Researcher: The target is an ABM domain-containing protein from Clavispora lusitaniae: MPPFTPYYAVVFVSKMNDLSDEDAKEYEELATRMSDLATTQSGYLGVDSVRDESKKGITVSYWADLDSIRHWKLNSDHTMARNQRARFYSYCSTKITKVERAYDFSN

The starting antibody Fv, numbered sequentially along each chain, is: VH: QVQLVQSGAEVKKPGSSVKVSCKASGYDVSKIIINWVRQAPGQGLEWMGRIVFIPNRTDYNGKFKGRVTITADKSTSTAYMELSSLRSEDTAVYYCARALTREHYFDYWGQGTLVTVSS VL: DIVMTQTPLSLPVTPGEPASISCRSSKSFTKYQTVPLVYWYLQKPGQSPQLLIYQVSNRASGVPDRFSGSGSGTDFTLKISRVEAEDVGVYYCAQLYKLRVTFGGGTKVEIK

Backbone model:
């Protein structure tokens, strides 16, 4: 059995503000740009994301190494520039985690 | 030396399935992404999908609509591509190609596997 | 879906002369990519494809300097400054977007 190679998961938890139609449209465009930019980054391995009717969202992105996350964070900060997070989110949290074990099942 | 060695040619009937293997050697498979690309006779290259060994994640060309399944066996450093519900237009050479997790280009290609679908 | 359109489809050349192959993407990704993820591959007769150029203009290891790539936006070009007999084959451009790779239709380069 080959040894498990650790990789990283960035966990982003957020709650959205009640957005006007204009802000909601702008958010969708910005989120799409950020998602597309992420898929081109060195070390990007994938993403899982959900948001429910209460406007709570959880996004987990997967990365090969910490340097890749750092470069992505710099790009995402520039893309979501300045205080735009407060326009869209009432709360957000980012946790950078190391995956030490993983178990998968699919049918 | 990095090598991608594929399983041999196959002749299949319409409606059946084929599973092509691609063994990666000479590199740490935890750092690679195996892509599958096919080429029908006299035609160009068509990307089918990819697998990242660690984490074990796949991405597919939606054109195949669930007919393709890509898997990996880390213990043998081997990726597999299974294409189901075969049709005559699936006759092609199937290639595996390596990308590193930090790079997106295909720097090493397997020798190709001819799959012929005929009645 | 992204379409990569290559021209010409066939390119007969005289050895020693330059050659130029164009590749046009149906969509520009400059908003989404700091460097365009455009690649060039060569498939010599009877062989698997091989990488020539990555990220528009960077030559892969072992690729002669007579090969050069350029472009931006939707328009990309591969040039061969002086074609040699070993350069025959089908050239493919490719672009990465949303983890998907899209190839151009190919340009067959052959000696007159």
């Amino acid at each position: 059995m080959p040894p498990f190679t650790p990789y990283y998961a960035v966990v982003f938890v957020s709650k959205m503000n009640d957005l006007s139609d204009e802000d909601a449209k702008e958010y969708e465009e910005l989120a799409t740009r950020m998602s597309d930019l992420a898929t081109t980054q060195s070390g990007y391995l994938g993403v899982d994301s959900v948001r429910d009717e209460s406007k709570k969202g959880i996004t987990v992105s997967y990365w090969a190494d910490l340097d890749s996350i750092r470069h992505w964070k710099l790009n995402s900060d520039h893309t979501m520039a300045r205080n735009q997070r407060a326009r869209f989110y009432s709360y957000c949290s980012t946790k950078i985690t190391k995956v030490e074990r993983a178990y998968d099942f699919s049918n | 030396q990095v090598q991608l060695v594929q399983s041999g040619a196959e002749v299949k009937k319409p409606g059946s399935s084929v599973k092509v293997s691609c063994k990666a050697s000479g590199y740490d498979v935890s750092k690679i992404i195996i892509n599958w690309v096919r080429q029908a006779p006299g035609q160009g290259l068509e990307w089918m999908g990819r697998i990242v060994f660690i984490p074990n994640r796949t991405d597919y060309n939606g054109k195949f609509k669930g007919r393709v399944t890509i898997t990996a066996d880390k213990s043998t450093s081997t990726a597999y591509m299974e294409l189901s519900s075969l049709r005559s237009e699936d006759t092609a050479v199937y290639y595996c190609a390596r990308a590193l997790t930090r790079e997106h280009y295909f720097d090493y290609w397997g020798q190709g596997t001819l799959v012929t679908v005929s009645s | 879906d992204i379409v990569m359109t290559q021209t010409p489809l066939s390119l007969p050349v005289t050895p020693g002369e330059p050659a130029s192959i164009s590749c046009r993407s149906s969509k520009s990704f400059t908003k989404y990519q700091t460097v365009p993820l455009v690649y060039w591959y060569l498939q010599k007769p009877g062989q698997s494809p091989q990488l020539l150029i990555y990220q528009v203009s960077n030559r892969a290891s072992g690729v002669p300097d007579r090969f050069s790539g350029s472009g931006s936006g939707t328009d990309f070009t591969l040039k061969i400054s002086r074609v040699e007999a070993e350069d025959v084959g089908v050239y493919y451009c490719a672009q990465l977007y949303k983890l998907r790779v899209t190839f151009g239709g190919g340009t067959k380069v052959e000696i007159k």

Modeller: All structures here are computed, and every effect on binding is a prediction that no experiment has checked.

Researcher: What happens with heavy-chain P55V and light-chain K98R?

Modeller: The pair is predicted to be highly advantageous and becomes the parent. Valine keeps proline's contacts with target Y7 and L45 but leaves Y62, while arginine preserves lysine's salt bridge to target D36. Heavy-chain I54 now also meets target L45. Better hydrophobic packing may contribute, though these small shifts hardly explain so large a gain.

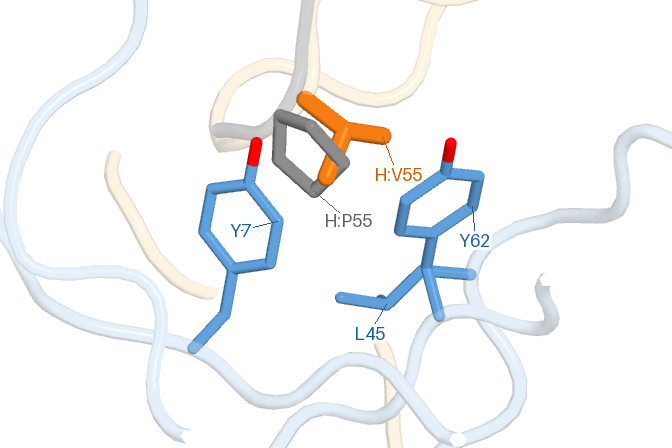
Heavy-chain P55V, with the old side chain gray, the new one orange, and target Y7, L45 and Y62 blue. The close-ups each come from a single predicted structure, whose polar contacts are dashed; the text goes by what most predictions agree on, which may be fewer bonds.

Researcher: What about heavy-chain V55F with N56L?

Modeller: This mutant is predicted to be damaging, so the parent stays. Phenylalanine adds target Y62 to valine's contacts, but leucine loses asparagine's faint touch on target D104, and light-chain R98 no longer packs against target D36. Reaching more of the aromatic patch is evidently no guarantee of improvement.

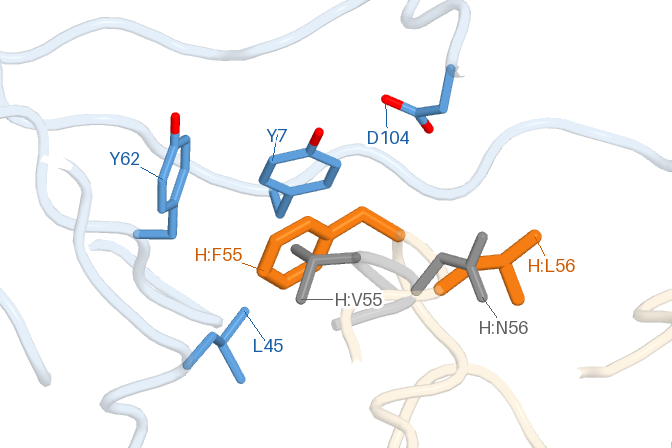
Heavy-chain V55F and N56L beside target Y7, L45, Y62 and D104.

Researcher: And heavy-chain S30R with light-chain R98I?

Modeller: Together they are predicted to be damaging. Arginine rests against target T5 as serine does. Isoleucine still touches target D36 but cannot form a salt bridge, and leaving that carboxylate without its positive partner is a plausible cost.

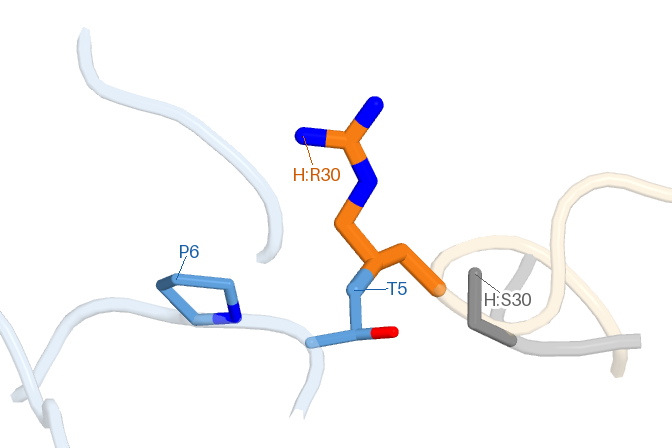
Heavy-chain S30R near target T5 and P6.

Researcher: How do heavy-chain V55M and light-chain K31P fare?

Modeller: They are predicted to be advantageous, and both carry forward. Flexible methionine spans target Y7, L45 and Y62, the last beyond valine's reach. Proline settles against target T40, whereas lysine has no lasting contact. Heavy-chain V52 also gains target L45, and light-chain F29 gains target D36, so either mutation could be helping.

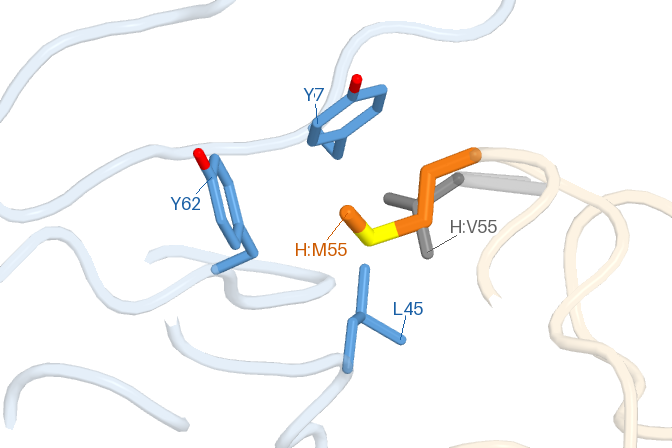
Heavy-chain V55M with target Y7, L45 and Y62.

Researcher: What about heavy-chain R57K with light-chain Y32W and L37F?

Modeller: The predicted effect is damaging. Arginine forms a salt bridge with target D48 and a hydrogen bond to the target V47 backbone; lysine, despite its charge, only grazes them. Tryptophan trades tyrosine's hydrogen bond to target H78 for one to T40, and phenylalanine touches target T40 as leucine does. Losing arginine's bonds is a likely cause, but is not isolated.

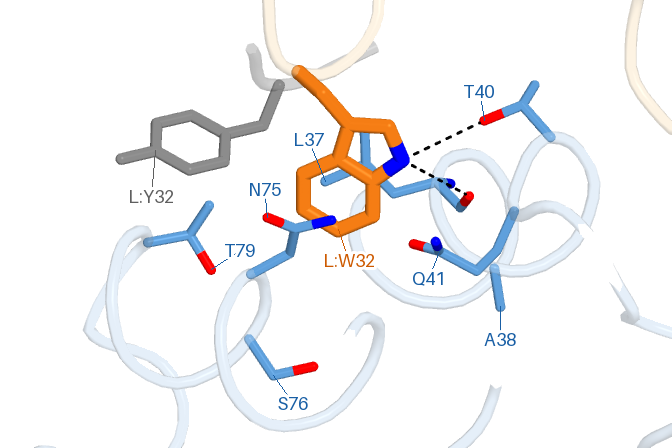
Light-chain Y32W among target residues including L37, T40 and N75.

Researcher: Suppose we combine heavy-chain S30N, T101V and R102N with light-chain T30I?

Modeller: That combination is predicted to be advantageous and is the new parent. Heavy-chain N30 adds a hydrogen bond to target T5. Valine retains threonine's backbone bond to target G43 and its packing against L45. Heavy-chain N102 gives up the salt bridge to target D65 but hydrogen-bonds to target S42 and the G43 backbone. The light-chain I30 backbone newly bonds to target R33. These hydrogen bonds may collectively outweigh the lost charge pair.

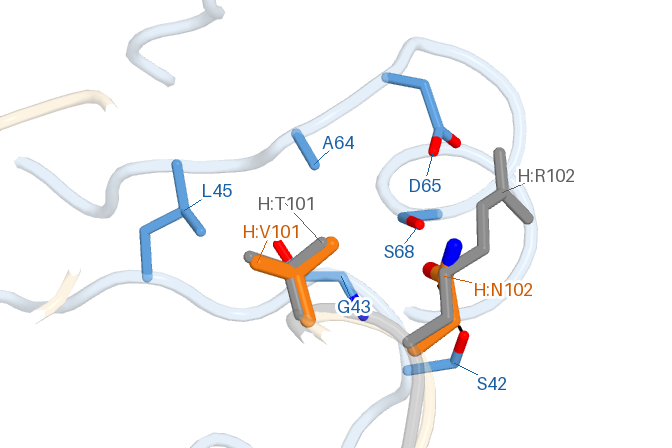
Heavy-chain T101V and R102N with target S42, G43, L45, A64, D65 and S68.

Researcher: What do heavy-chain V52I and R57T do?

Modeller: They are predicted to be damaging. Isoleucine meets target L45 just as valine does. Threonine bonds to that residue's backbone but abandons arginine's contacts with target G46, V47 and D48, suggesting that a short, neutral side chain serves this strand poorly.

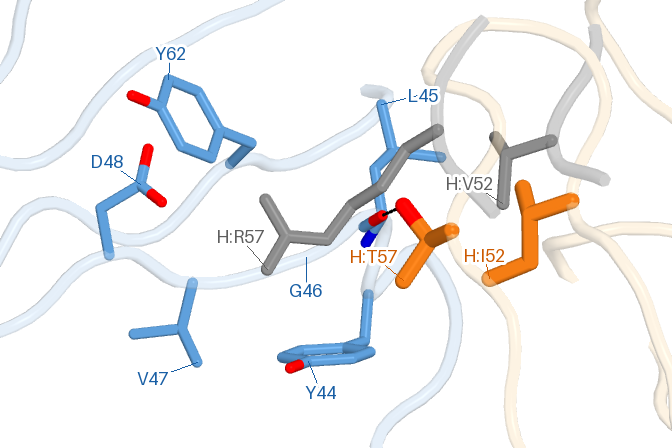
Heavy-chain R57T and V52I alongside target Y44 through D48 and Y62.

Researcher: And heavy-chain F106L with light-chain Q33S and V101H?

Modeller: This mutant is predicted to be advantageous, so all three mutations are kept. None of these positions holds a steady contact with the target, before or after. Elsewhere, light-chain F29 reaches target L37 and light-chain Y32 hydrogen-bonds to target T79, while heavy-chain H104 loses its bond to the target T40 backbone. The benefit may be indirect, through loop positioning.

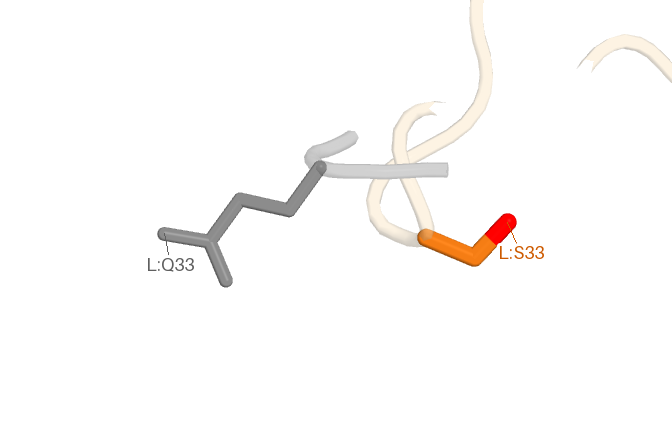
Light-chain Q33S, with the old binder overlaid on the new pose and no target residue near enough to draw.

Researcher: How about heavy-chain M55I, N56G and N102R with light-chain F29Y?

Modeller: The set is predicted to be damaging. Isoleucine keeps methionine's partners, glycine drops a marginal contact with target D104, and arginine regains target D65 while losing the bond to G43. Tyrosine gives up phenylalanine's packing against target D36, L37 and T40, perhaps because its hydroxyl fits poorly there. No single mutation can be blamed.

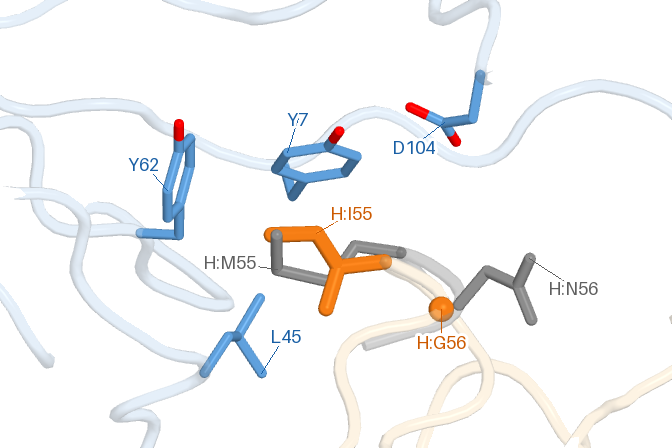
Heavy-chain M55I and N56G with target Y7, L45, Y62 and D104.

Researcher: What follows from heavy-chain R50M and V101T?

Modeller: A damaging effect is predicted. Methionine loses arginine's slight touch on target L45. Threonine keeps the backbone bond to target G43 but lacks valine's contact with A64. The two are similar in shape, so this spot may prefer a methyl to a hydroxyl, although R50M could also be responsible.

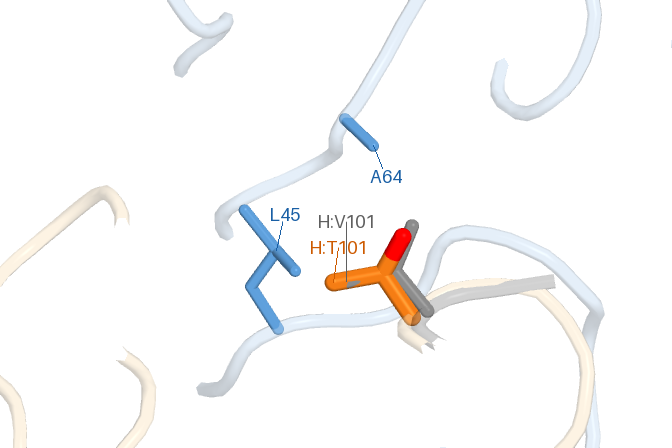
Heavy-chain V101T beside target L45 and A64.

Researcher: What about heavy-chain M55P, T58A and N102K with light-chain F29L?

Modeller: This mutant is predicted to be severely damaging. Proline touches the same residues as methionine, yet heavy-chain V52 and I54 both lose target L45, hinting that its rigid ring reshapes the loop. Heavy-chain position 58 stays out of contact. Lysine exchanges the bond to target G43 for links to D65 and S68, and leucine loses all of phenylalanine's packing.

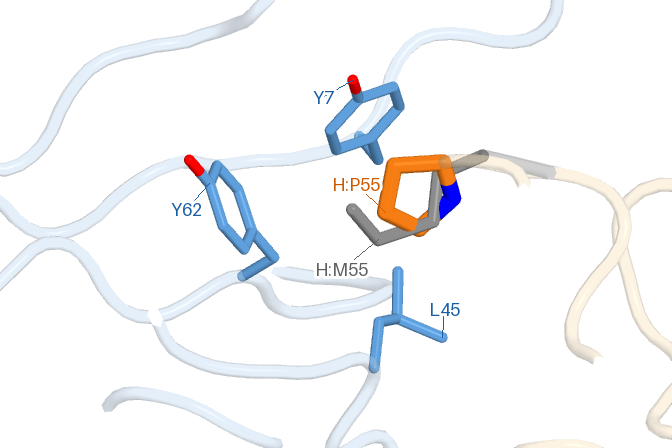
Heavy-chain M55P with target Y7, L45 and Y62.

Researcher: And heavy-chain N102K and H104K with light-chain F29L?

Modeller: These are predicted to be tolerated, with essentially no change, and the parent is retained. Heavy-chain K102 forms a salt bridge with target D65, while heavy-chain K104 swaps histidine's packing against target T40 for bonds to the Q41 and Y44 backbones. Leucine again loses hold of the target helix, so gains and losses may cancel.

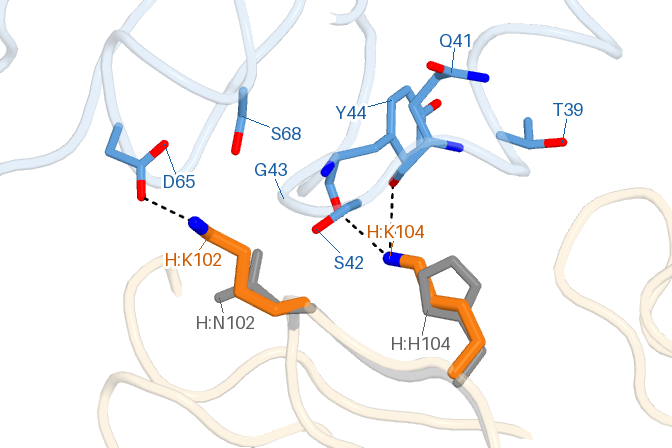
Heavy-chain N102K and H104K near target Q41, S42, G43, Y44 and D65.

Researcher: How does heavy-chain R57G do with light-chain Y32D?

Modeller: The pair is predicted to be damaging. Glycine has no side chain to replace arginine's grip on target G46, V47 and D48. Aspartate forfeits tyrosine's packing against target L37, Q41 and N75 and its hydrogen bond to T79. Either loss could account for the result.

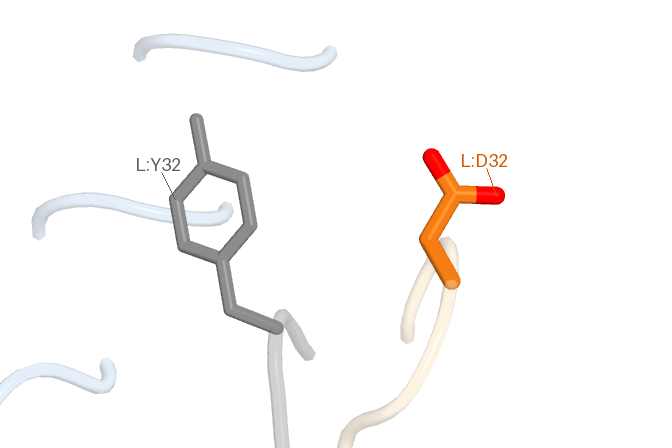
Light-chain Y32D, with the old binder superimposed on the new pose and no target residue within drawing range.

Researcher: What about light-chain Y97D and R98H?

Modeller: They are predicted to be strongly damaging. In the parent, both positions hold target D36, tyrosine by a hydrogen bond and arginine by a salt bridge. Histidine offers only a hydrogen bond, and aspartate disengages. Removing a positive charge and adding a negative one near that carboxylate probably works against the mutant.

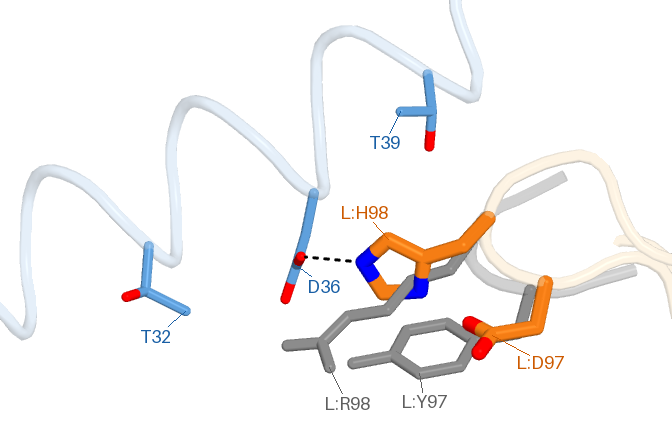
Light-chain R98H and Y97D with target T32, D36 and T39.

Researcher: And light-chain F29L with L99G?

Modeller: That mutant is predicted to be damaging. F29L removes packing against target D36, L37 and T40, and L99G removes it from target T39 and Y44. The smaller side chains seem to leave the helix and adjoining loop less well covered.

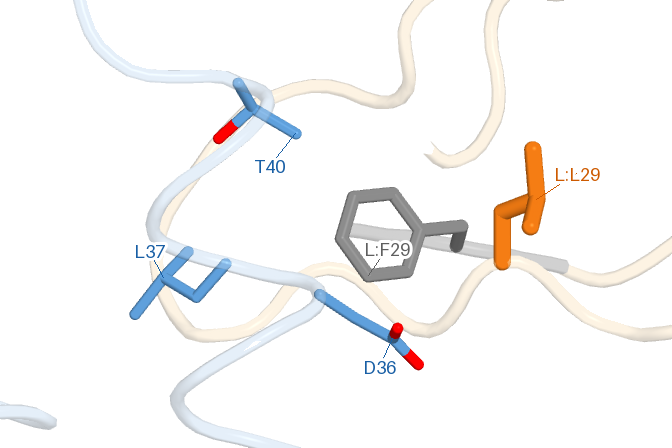
Light-chain F29L beside target D36, L37 and T40.

Researcher: What happens with heavy-chain R57N and H104D?

Modeller: A heavily damaging effect is predicted. Asparagine bonds to the target L45 backbone but lacks arginine's links to target V47 and D48. Aspartate loses histidine's contact with target T40. Both mutations make the antibody more negative, which may suit this acid-bearing surface poorly.

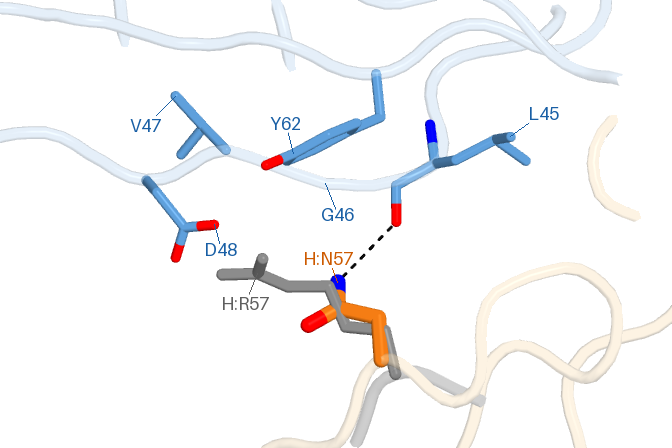
Heavy-chain R57N with target L45 through D48 and Y62.

Researcher: How about heavy-chain I54Y and light-chain P31I?

Modeller: Together they are predicted to be damaging. Tyrosine keeps target T5 and Y7 but loses L45, as does heavy-chain V52. Light-chain I31 merely brushes target R33, whereas proline sits against target T40. New contacts elsewhere apparently fail to offset the lost packing.

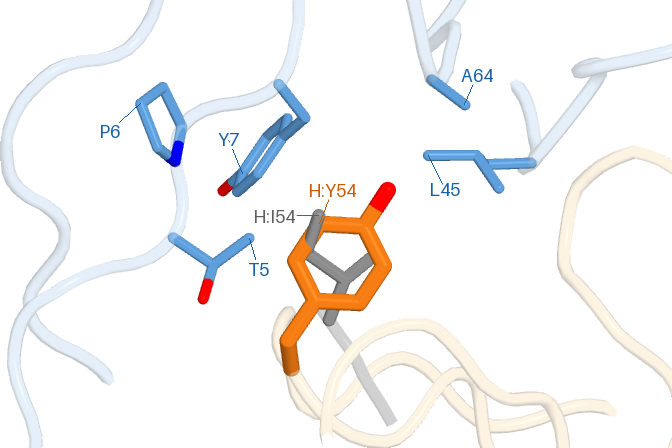
Heavy-chain I54Y among target T5, P6, Y7, L45 and A64.

Researcher: And heavy-chain N30F with light-chain I30L?

Modeller: This pair is predicted to be damaging. Phenylalanine still lies against target T5 but cannot supply asparagine's hydrogen bond. Leucine, like isoleucine, only skims target R33 and L37, so the missing bond is the more visible explanation.

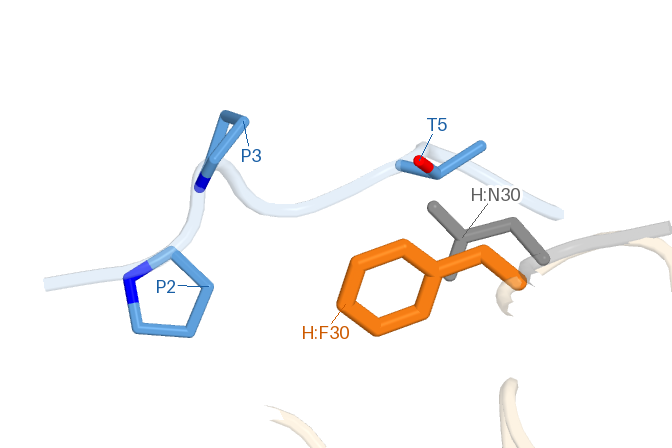
Heavy-chain N30F near target P2, P3 and T5.

Researcher: Which design comes out best overall?

Modeller: The current parent, whose modelled interface is confident and which is predicted to be far better than the start. It carries heavy-chain S30N, P55M, T101V, R102N and F106L, and light-chain T30I, K31P, Q33S, K98R and V101H.

Its sequence is: VH: QVQLVQSGAEVKKPGSSVKVSCKASGYDVNKIIINWVRQAPGQGLEWMGRIVFIMNRTDYNGKFKGRVTITADKSTSTAYMELSSLRSEDTAVYYCARALVNEHYLDYWGQGTLVTVSS VL: DIVMTQTPLSLPVTPGEPASISCRSSKSFIPYSTVPLVYWYLQKPGQSPQLLIYQVSNRASGVPDRFSGSGSGTDFTLKISRVEAEDVGVYYCAQLYRLRHTFGGGTKVEIK

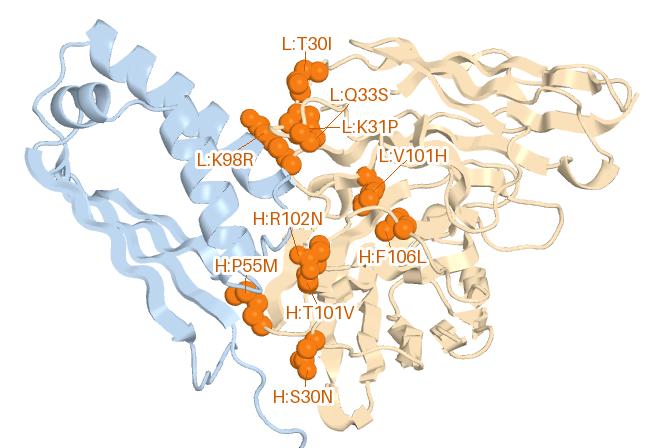
The whole final complex, with the target pale blue, the antibody pale orange and side chains that differ from the start as orange spheres.

Researcher: What does this target want from a binder?

Modeller: The mutations come in groups, so individual preferences are inferences. On the heavy chain, the predictions favor hydrophobic V52, I54 and M55 over the target patch of Y7, L45 and Y62, with arginine at 57 reaching target V47 and D48. They also favor heavy-chain V101 against target L45 and A64, and heavy-chain N30 and N102 for hydrogen bonds to target T5, S42 and G43. A salt bridge to target D65 appears optional.

On the light chain, they favor Y97 and a positive R98 around target D36, the rings of F29, P31 and Y32 along the same helix, and L99 against target T39 and Y44.

They disfavor replacing heavy-chain R57, shrinking the light-chain packing residues, and introducing aspartate at the interface, and they suggest caution with proline or aromatic substitutions in the heavy-chain loop that covers target L45.